The binder covers a mixed surface on a PaaI family thioesterase from Nocardioides: the exposed edge of a strand, a neighbouring helix that is acidic at one end and hydrophobic at the other, and part of a second helix near the C-terminus. All structures and binding effects described here are computed, and however reasonable they look, none has been measured.

Target sequence: MVAAHAFDRRHEGAPGIAHGGALATVIDDLYGFLQYLVGGPAVTRRLEIEYLQPVLLDVTYRLEAHLTGRDGRRLQVEATITDPEGQRVLTSTAMFVLVDVAHFAAAYARSLESAITKTAEETGGPRGVEREPRP

Starting binder: GPSFFERLFEAFRRRDPEVFFRLTKNFSPEQKEKAAKKILKKAEKRFKFSPEDSEKLEEVLKEMLGLA

Computed backbone of the complex, before any changes:
């Protein structure tokens, strides 16, 4: 996954420099989009960040993230931020745990099915709804 | 307060499939397709994804909505 991003004064730490916490948030958000491509919804178990050089405000950086390994429901990922001159300014590794969508969706769908059946008796059958949600 | 679409986008961003399913279960196929494009457009305001990655994200959104 490849993206561009620029930090503004809302994320200022030291004068003219993006706050380390803002960098962590952006990296975790980037990982959030990555996991949809490589495995589906997951939660952060561990996030590690190496701050190599100051990240300047109002400069467009290149962000890269990719899957490095998978062990069952555990996803290993890494990311880099590169300045316009090709220098790495940040590296990161993380581990995510895939959410069991089928289990949660099935339990939730049964609860909603009771409510939908009650509504459908007044408006018409929602037969297709029962087939569309899949684990 | 937050609009319906804002709640839908937050369910996607926070990786909350239970809420995402709840909000979209009664969508028509047309509403599902419109939602996928609108979610992607909002995500693209945060990150300027490569065209390839944007296309892949759209495909995933359509699959989550049962369009694929």
């Amino acid at each position: 996954m490849v993206a561009a991003h620029a930090f503004d004064r809302r994320h200022e730490g030291a004068p003219g420099i993006a706050h380390g916490g803002a960098l962590a948030t952006v990296i975790d958000d980037l990982y959030g989009f990555l996991q949809y491509l490589v495995g589906g919804p997951a939660v952060t178990r561990r996030l590690e960040i190496e701050y190599l050089q100051p990240v300047l405000l109002d400069v467009t950086y290149r962000l890269e993230a990719h899957l490095t390994g998978r062990d069952g429901r555990r996803l290993q990922v890494e990311a880099t931020i590169t300045d316009p001159e090709g220098q790495r300014v940040l590296t990161s590794t993380a581990m995510f745990v895939l959410v069991d969508v089928a289990h949660f969706a099935a339990a939730y769908a049964r609860s909603l099915e009771s409510a939908i059946t009650k509504t459908a008796e007044e408006t018409g059958g929602p037969r297709g709804v029962e087939r569309e949600p899949r684990p | 307060g937050p609009s319906f679409f804002e709640r839908l986008f937050e369910a996607f961003r926070r990786r909350d499939p239970e809420v995402f399913f709840r909000l979209t279960k009664n969508f028509s196929p047309e509403q599902k397709e419109k939602a996928a494009k609108k979610i992607l457009k909002k995500a693209e305001k945060r990150f300027k994804f490569s065209p390839e990655d944007s296309e892949k994200l759209e495909e995933v959104l359509k699959e989550m909505l049962g369009l694929a």

The starting binder has 68 residues and four helices. Its R13 and R46 pair with the target's D29, and its R15 with the target's D28. The binder loop from F47 to S50 runs along the target's strand at V2 to A4, while binder residues F12, F47, F49 and L57 gather around the target's F33. Each mutant is built on the incumbent, the best design up to that point, and compared with it.

## E18V and R46Y

The E18V and R46Y mutant shows better predicted binding. In helix 2, E18 only grazes the target's F104, whereas valine rests against the target's A105 and Y108. In helix 3, tyrosine keeps the backbone hydrogen bond that R46 makes to the target's H5, and trades the salt bridge with the target's D29 for a hydrogen bond and side-chain packing. Both edits plausibly add close-fitting surface, but they arrive together and the binder repositions, so neither can take the credit alone. Both are carried forward.

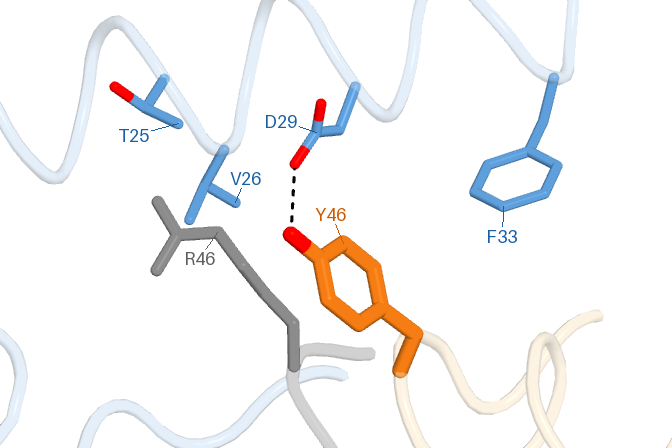
R46Y beside the target's T25, V26, D29 and F33, with the old side chain gray, the new one orange and the target's residues blue. Here and below, any dashes link polar atoms that lie close in one sampled model; the text counts only contacts that most of the models share.

## F12L

With F12L, the binder is predicted to grip the target worse. F12, in helix 1, lies against the target's F33 and Y36. Leucine keeps the packing and backbone hydrogen bond with Y36 but no longer reaches F33. The binder moves and its F9 meets F33 instead, apparently without making up for the lost ring. F12 stays.

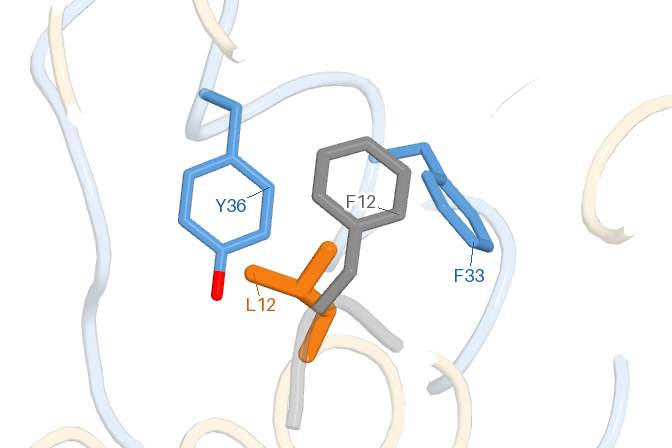
F12L with the target's F33 and Y36.

## P17Q

Flag on P17Q: a predicted no-op for affinity. In the incumbent, this helix 2 proline sits against the target's P41. Glutamine holds that contact and, with some movement of the binder, also reaches the target's F104. The extra contact brings no evident benefit, and the edit is not kept.

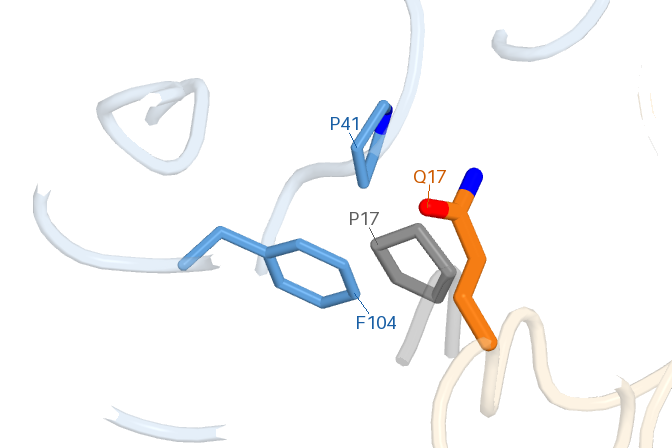
P17Q with the target's P41 and F104.

## F9Y

Relative to the incumbent, F9Y is predicted to bind better. Either ring at this helix 1 position only brushes the target's F33, and the added hydroxyl has no evident partner. The gains appear elsewhere: the binder's R22 meets the target's Y108, its Y46 the target's H5, and its L57 the target's M1. The effect may be indirect, since the edited residue's own contacts do not explain it. This mutant becomes the incumbent.

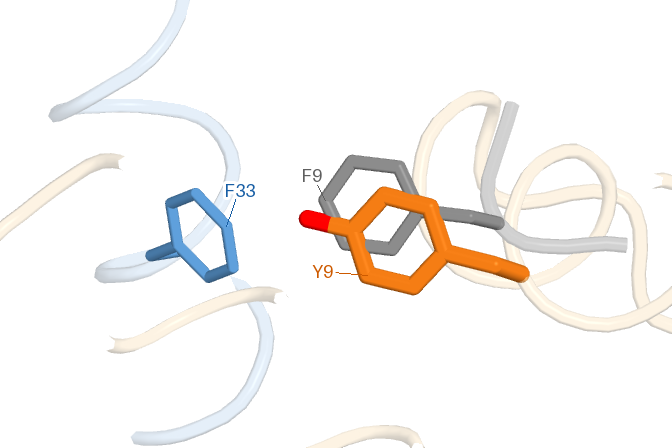
F9Y with the target's F33.

## R13G

As for R13G, predicted binding suffers badly. R13 reaches from helix 1 to form a salt bridge with the target's D29, which glycine can barely approach. The binder's Y46 also loses its hydrogen bond to D29, and its R15 and F47 lose some packing, though its F21 gains contacts. The missing charge pair is the likely cause, perhaps compounded by glycine's tendency to loosen a helix. R13 stays.

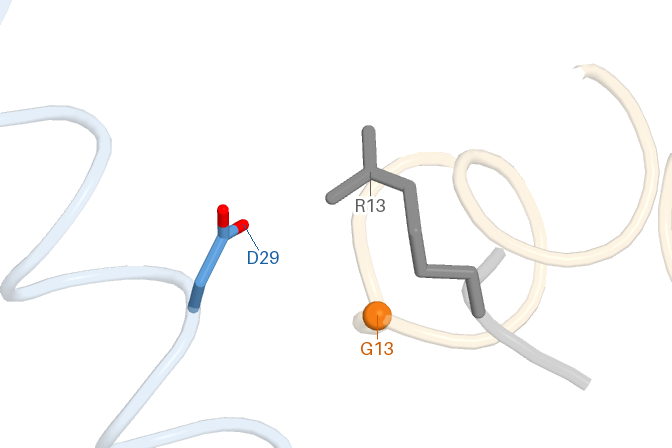
R13G with the target's D29.

## F47W and D53E

Next to the incumbent, the F47W and D53E mutant is predicted to bind far worse. The binder's F47 fills a hollow lined by the target's A3, H5, V26, D29, L30, F33 and L63. Tryptophan, though larger, retains only A3, L30 and F33. In helix 4, D53 contacts the target's M1 and hydrogen bonds to the backbone of its V2; the longer glutamate gives up both for the target's L37.

The binder is displaced, and its Y46 loses the backbone bond to H5. An oversized ring, a broken link to the strand, or both could be responsible. Neither edit is kept.

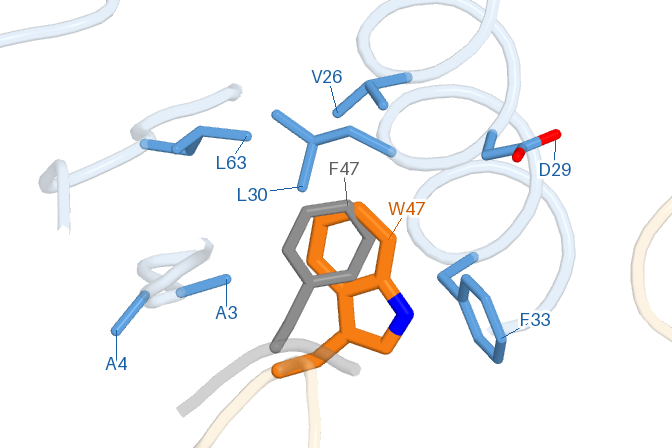
F47W among the target's A3, A4, V26, D29, L30, F33 and L63.

## V18T and F47N

The V18T and F47N mutant shows much poorer predicted binding. The binder's V18 lies against the target's F104, A105 and Y108, while threonine merely skims the target's H103. Asparagine at 47 hydrogen bonds to the target's H5 but abandons the hydrophobic hollow, and the binder reseats. Both edits put polar groups where nonpolar ones were packed, which probably explains the loss, although their shares cannot be separated. The incumbent stands.

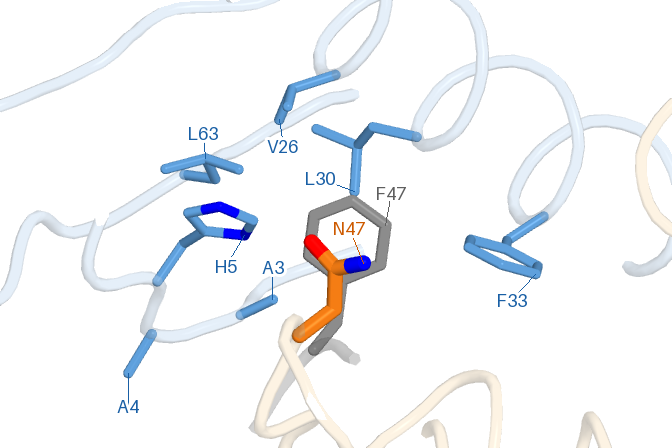
F47N among the target's A3, A4, H5, V26, L30, F33 and L63.

## F12H and K56L

With F12H and K56L, the binder is expected to grip the target far worse. No reliable bound arrangement emerges, so the new contacts are unknown. Histidine puts a smaller, polar ring where F12 meets the target's F33 and Y36, and leucine removes a charge from helix 4 where K56 meets the target's L37. The F12L result makes position 12 the likelier culprit, but does not clear K56L. Both edits are dropped.

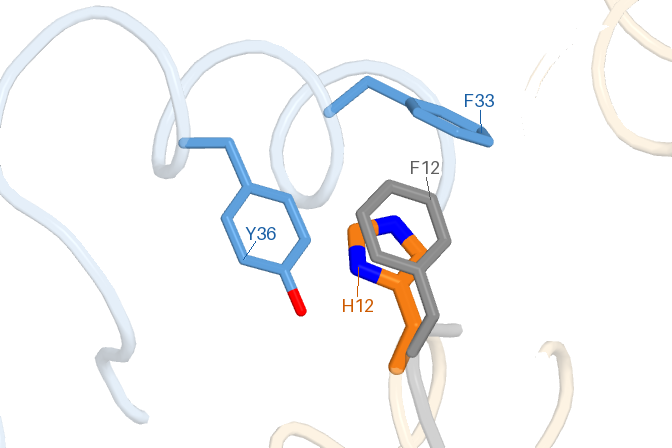
F12H laid onto the earlier design's pose, with the target's F33 and Y36.

## Y46N

Flag on Y46N: a predicted loss of affinity. Asparagine keeps the backbone hydrogen bond to the target's H5, but loses tyrosine's packing against the target's H5 and D29 and its hydrogen bond to D29. The binder shifts, and its R22 and F47 also shed contacts. This lone edit suggests that the tyrosine side chain contributes in a way a short amide cannot. Y46 stays.

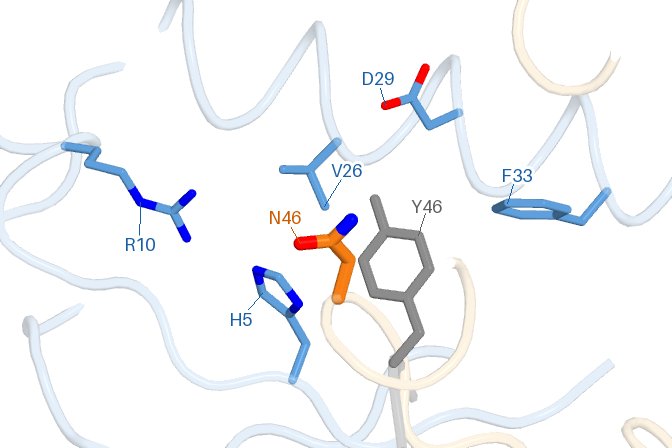
Y46N with the target's H5, R10, V26, D29 and F33.

## F49N

Relative to the incumbent, F49N is predicted to bind far worse. From the binder's loop, F49 spans the target's M1, A3 and F33, linking the strand to the helix. With asparagine, the complex cannot be modelled with confidence. A small polar group is presumably a poor cover for this greasy patch, and F49 stays.

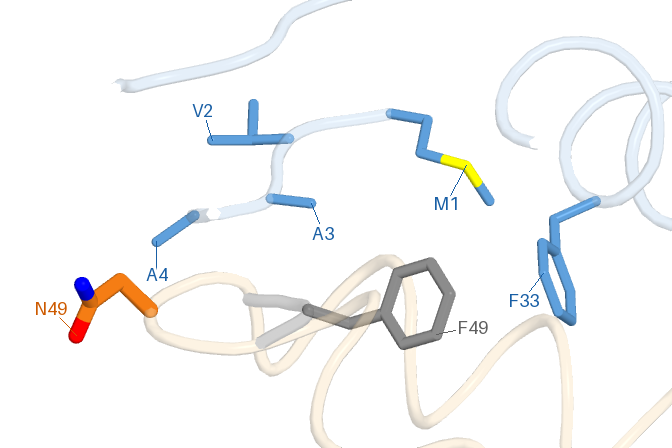
F49N laid onto the earlier design's pose, with the target's M1, V2, A3, A4 and F33.

## K48E and F49L

Under K48E and F49L, predicted binding suffers. The binder's K48 lies against the target's A4 and shares a backbone hydrogen bond with it, whereas glutamate has only glancing contact with the strand. Leucine at 49 keeps the target's M1 but misses its A3 and F33. The binder's S50 also loses its backbone bond to the target's V2.

The loop seems to loosen from the strand. Too little hydrophobic reach at 49 would fit F49N as well, but the charge reversal may contribute. Neither edit is kept.

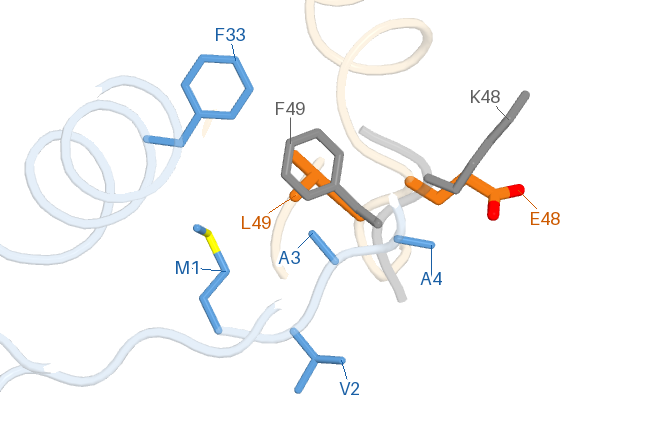
F49L and K48E with the target's M1, V2, A3, A4 and F33.

## L57E

Next to the incumbent, the L57E mutant is predicted to bind far worse. L57, in helix 4, nestles among the target's M1, F33 and L37, and replacing it leaves no trustworthy model of the complex. The likely reason is the cost of burying a carboxylate among side chains that cannot offset its charge. L57 stays.

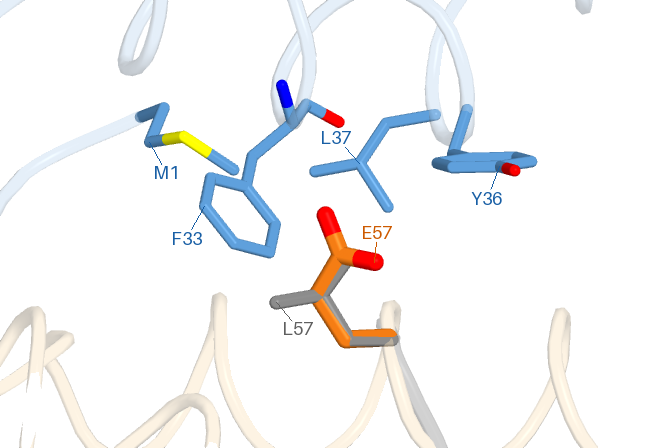
L57E laid onto the earlier design's pose, with the target's M1, F33, Y36 and L37.

## V19T and Y46R

The V19T and Y46R mutant shows poorer predicted binding. V19, in helix 2, has only a faint contact with the target's Y108, and threonine has none that persists. Arginine at 46 restores the original salt bridge with the target's D29 but gives up tyrosine's packing, and the binder's R15, R22 and K48 lose contacts too. Together with Y46N, this suggests that the ring is worth more here than a charge, though V19T clouds the comparison. The incumbent stands.

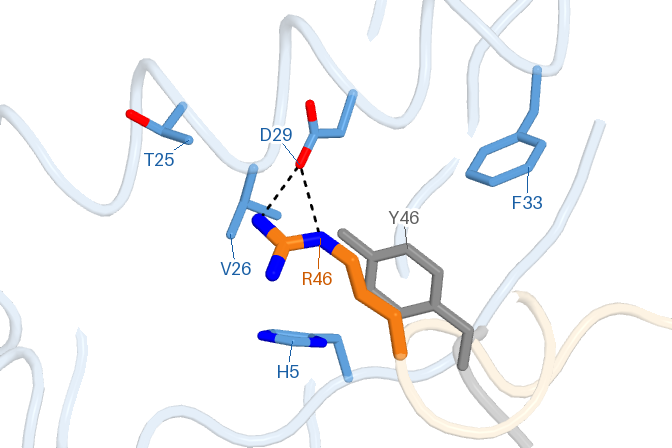
Y46R with the target's H5, T25, V26, D29 and F33.

## A11Q and R13D

With A11Q and R13D, the binder is predicted to grip the target far worse. In helix 1, A11 just grazes the target's Y36, while glutamine finds the target's L112 as the binder moves. Aspartate at 13 loses the salt bridge to the target's D29 and makes no lasting contact, and the binder's R15 comes away from the target's Q35 and P41. Given R13G, the lost arginine probably dominates, with repulsion between the acids a possible added cost. Both edits are dropped.

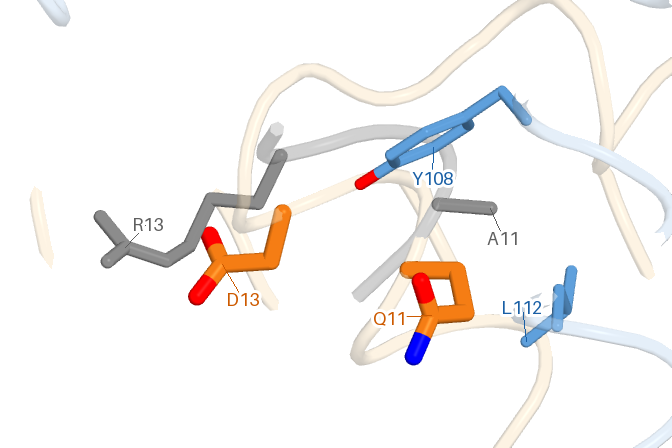
A11Q and R13D, with the old binder laid onto the new pose and the target's Y108 and L112 drawn.

## K56R

Flag on K56R: no real change in predicted affinity. Lysine and arginine both lean on the target's L37 from helix 4, presumably through the nonpolar stem that each carries beneath its charge. The incumbent keeps K56.

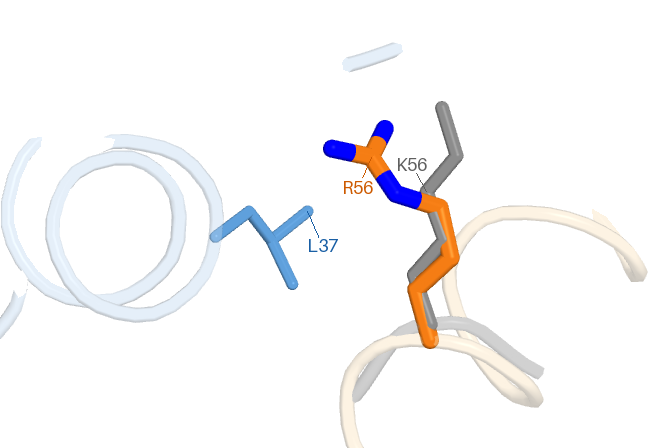
K56R with the target's L37.

## F47L

Relative to the incumbent, F47L is predicted to bind better. Leucine holds on to the target's H5, L30 and F33 but no longer reaches its A3, V26, D29 or L63. The binder resettles, and the neighbouring Y46 now lies against the target's V26 and F33.

A smaller hydrophobic residue may let the two binder side chains share the hollow more comfortably. That reading also fits the losses in the mutants carrying bulky tryptophan or polar asparagine here. F47L is carried forward.

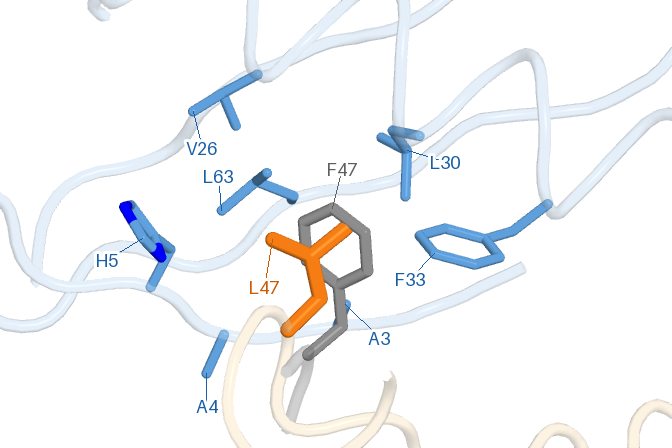
F47L among the target's A3, A4, H5, V26, L30, F33 and L63.

## K48G

As for K48G, predicted binding is essentially unaffected. Glycine loses both the packing and the backbone hydrogen bond with the target's A4, while the binder adjusts and its R15 gains a bond to the backbone of the target's D28. Either that compensates or the A4 contact matters little, which would point to F49L, or to glutamate's charge, in the earlier paired loss. K48 stays.

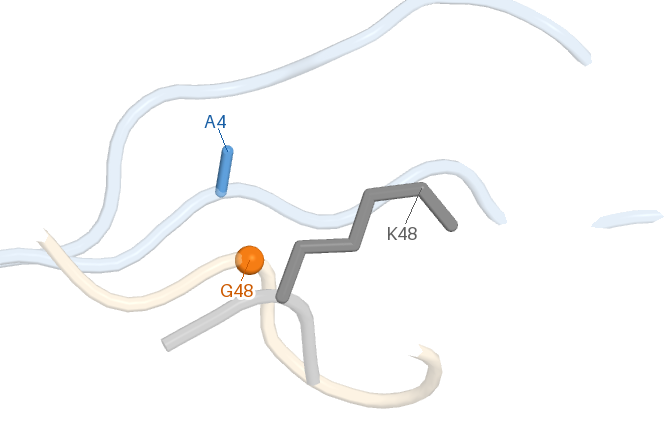
K48G with the target's A4.

## Q31E

Next to the incumbent, the Q31E mutant is predicted to bind about equally well. Neither residue at this helix 3 position keeps any contact with the target. The binder moves, but the added charge is probably too remote to matter. The edit is not kept.

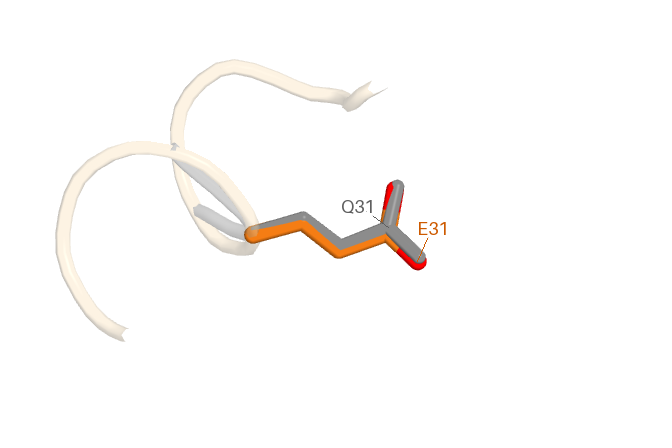
Q31E, with the old binder laid onto the new pose and no target residue near enough to draw.

## What the target wants

The best design carries F9Y, E18V, R46Y and F47L. It is predicted to bind far better than the starting binder, and its interface is modelled with confidence.

Final binder: GPSFFERLYEAFRRRDPVVFFRLTKNFSPEQKEKAAKKILKKAEKYLKFSPEDSEKLEEVLKEMLGLA

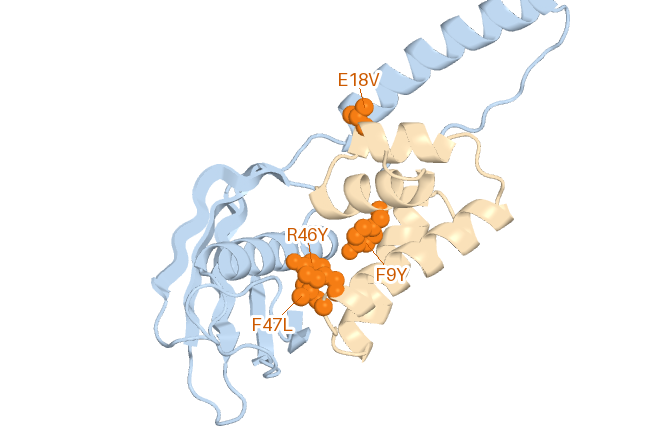
The whole final complex, with the target pale blue, the binder pale orange and the side chains that differ from the start as orange spheres.

The predictions favor a hydrophobic collar around the target's F33. On the binder, that means phenylalanine at 12 and 49, leucine at 57, and a medium-sized nonpolar residue at 47, where leucine does better than phenylalanine. Beside it they favor tyrosine at 46, which covers the target's H5, V26 and F33 while hydrogen bonding to its D29.

At the acidic end of that target helix, they favor arginine at binder position 13, paired with D29. The binder's R15 salt bridge to the target's D28 and its S50 backbone bond to the target's V2 persist in the final model, though neither residue is edited. Valine at binder position 18 suits the surface near the target's F104, with support only from paired edits, and tyrosine at 9 helps for reasons that remain unclear. Binder positions 17, 31, 48 and 56 each tolerate at least one substitution.

The predictions argue against polar or charged residues in the collar, smaller side chains at binder positions 12, 46 or 49, and removing or reversing the charge at 13. Extra bulk at 47 is also suspect: there, the fit shared with Y46 appears to matter more than how much of the target one side chain can reach.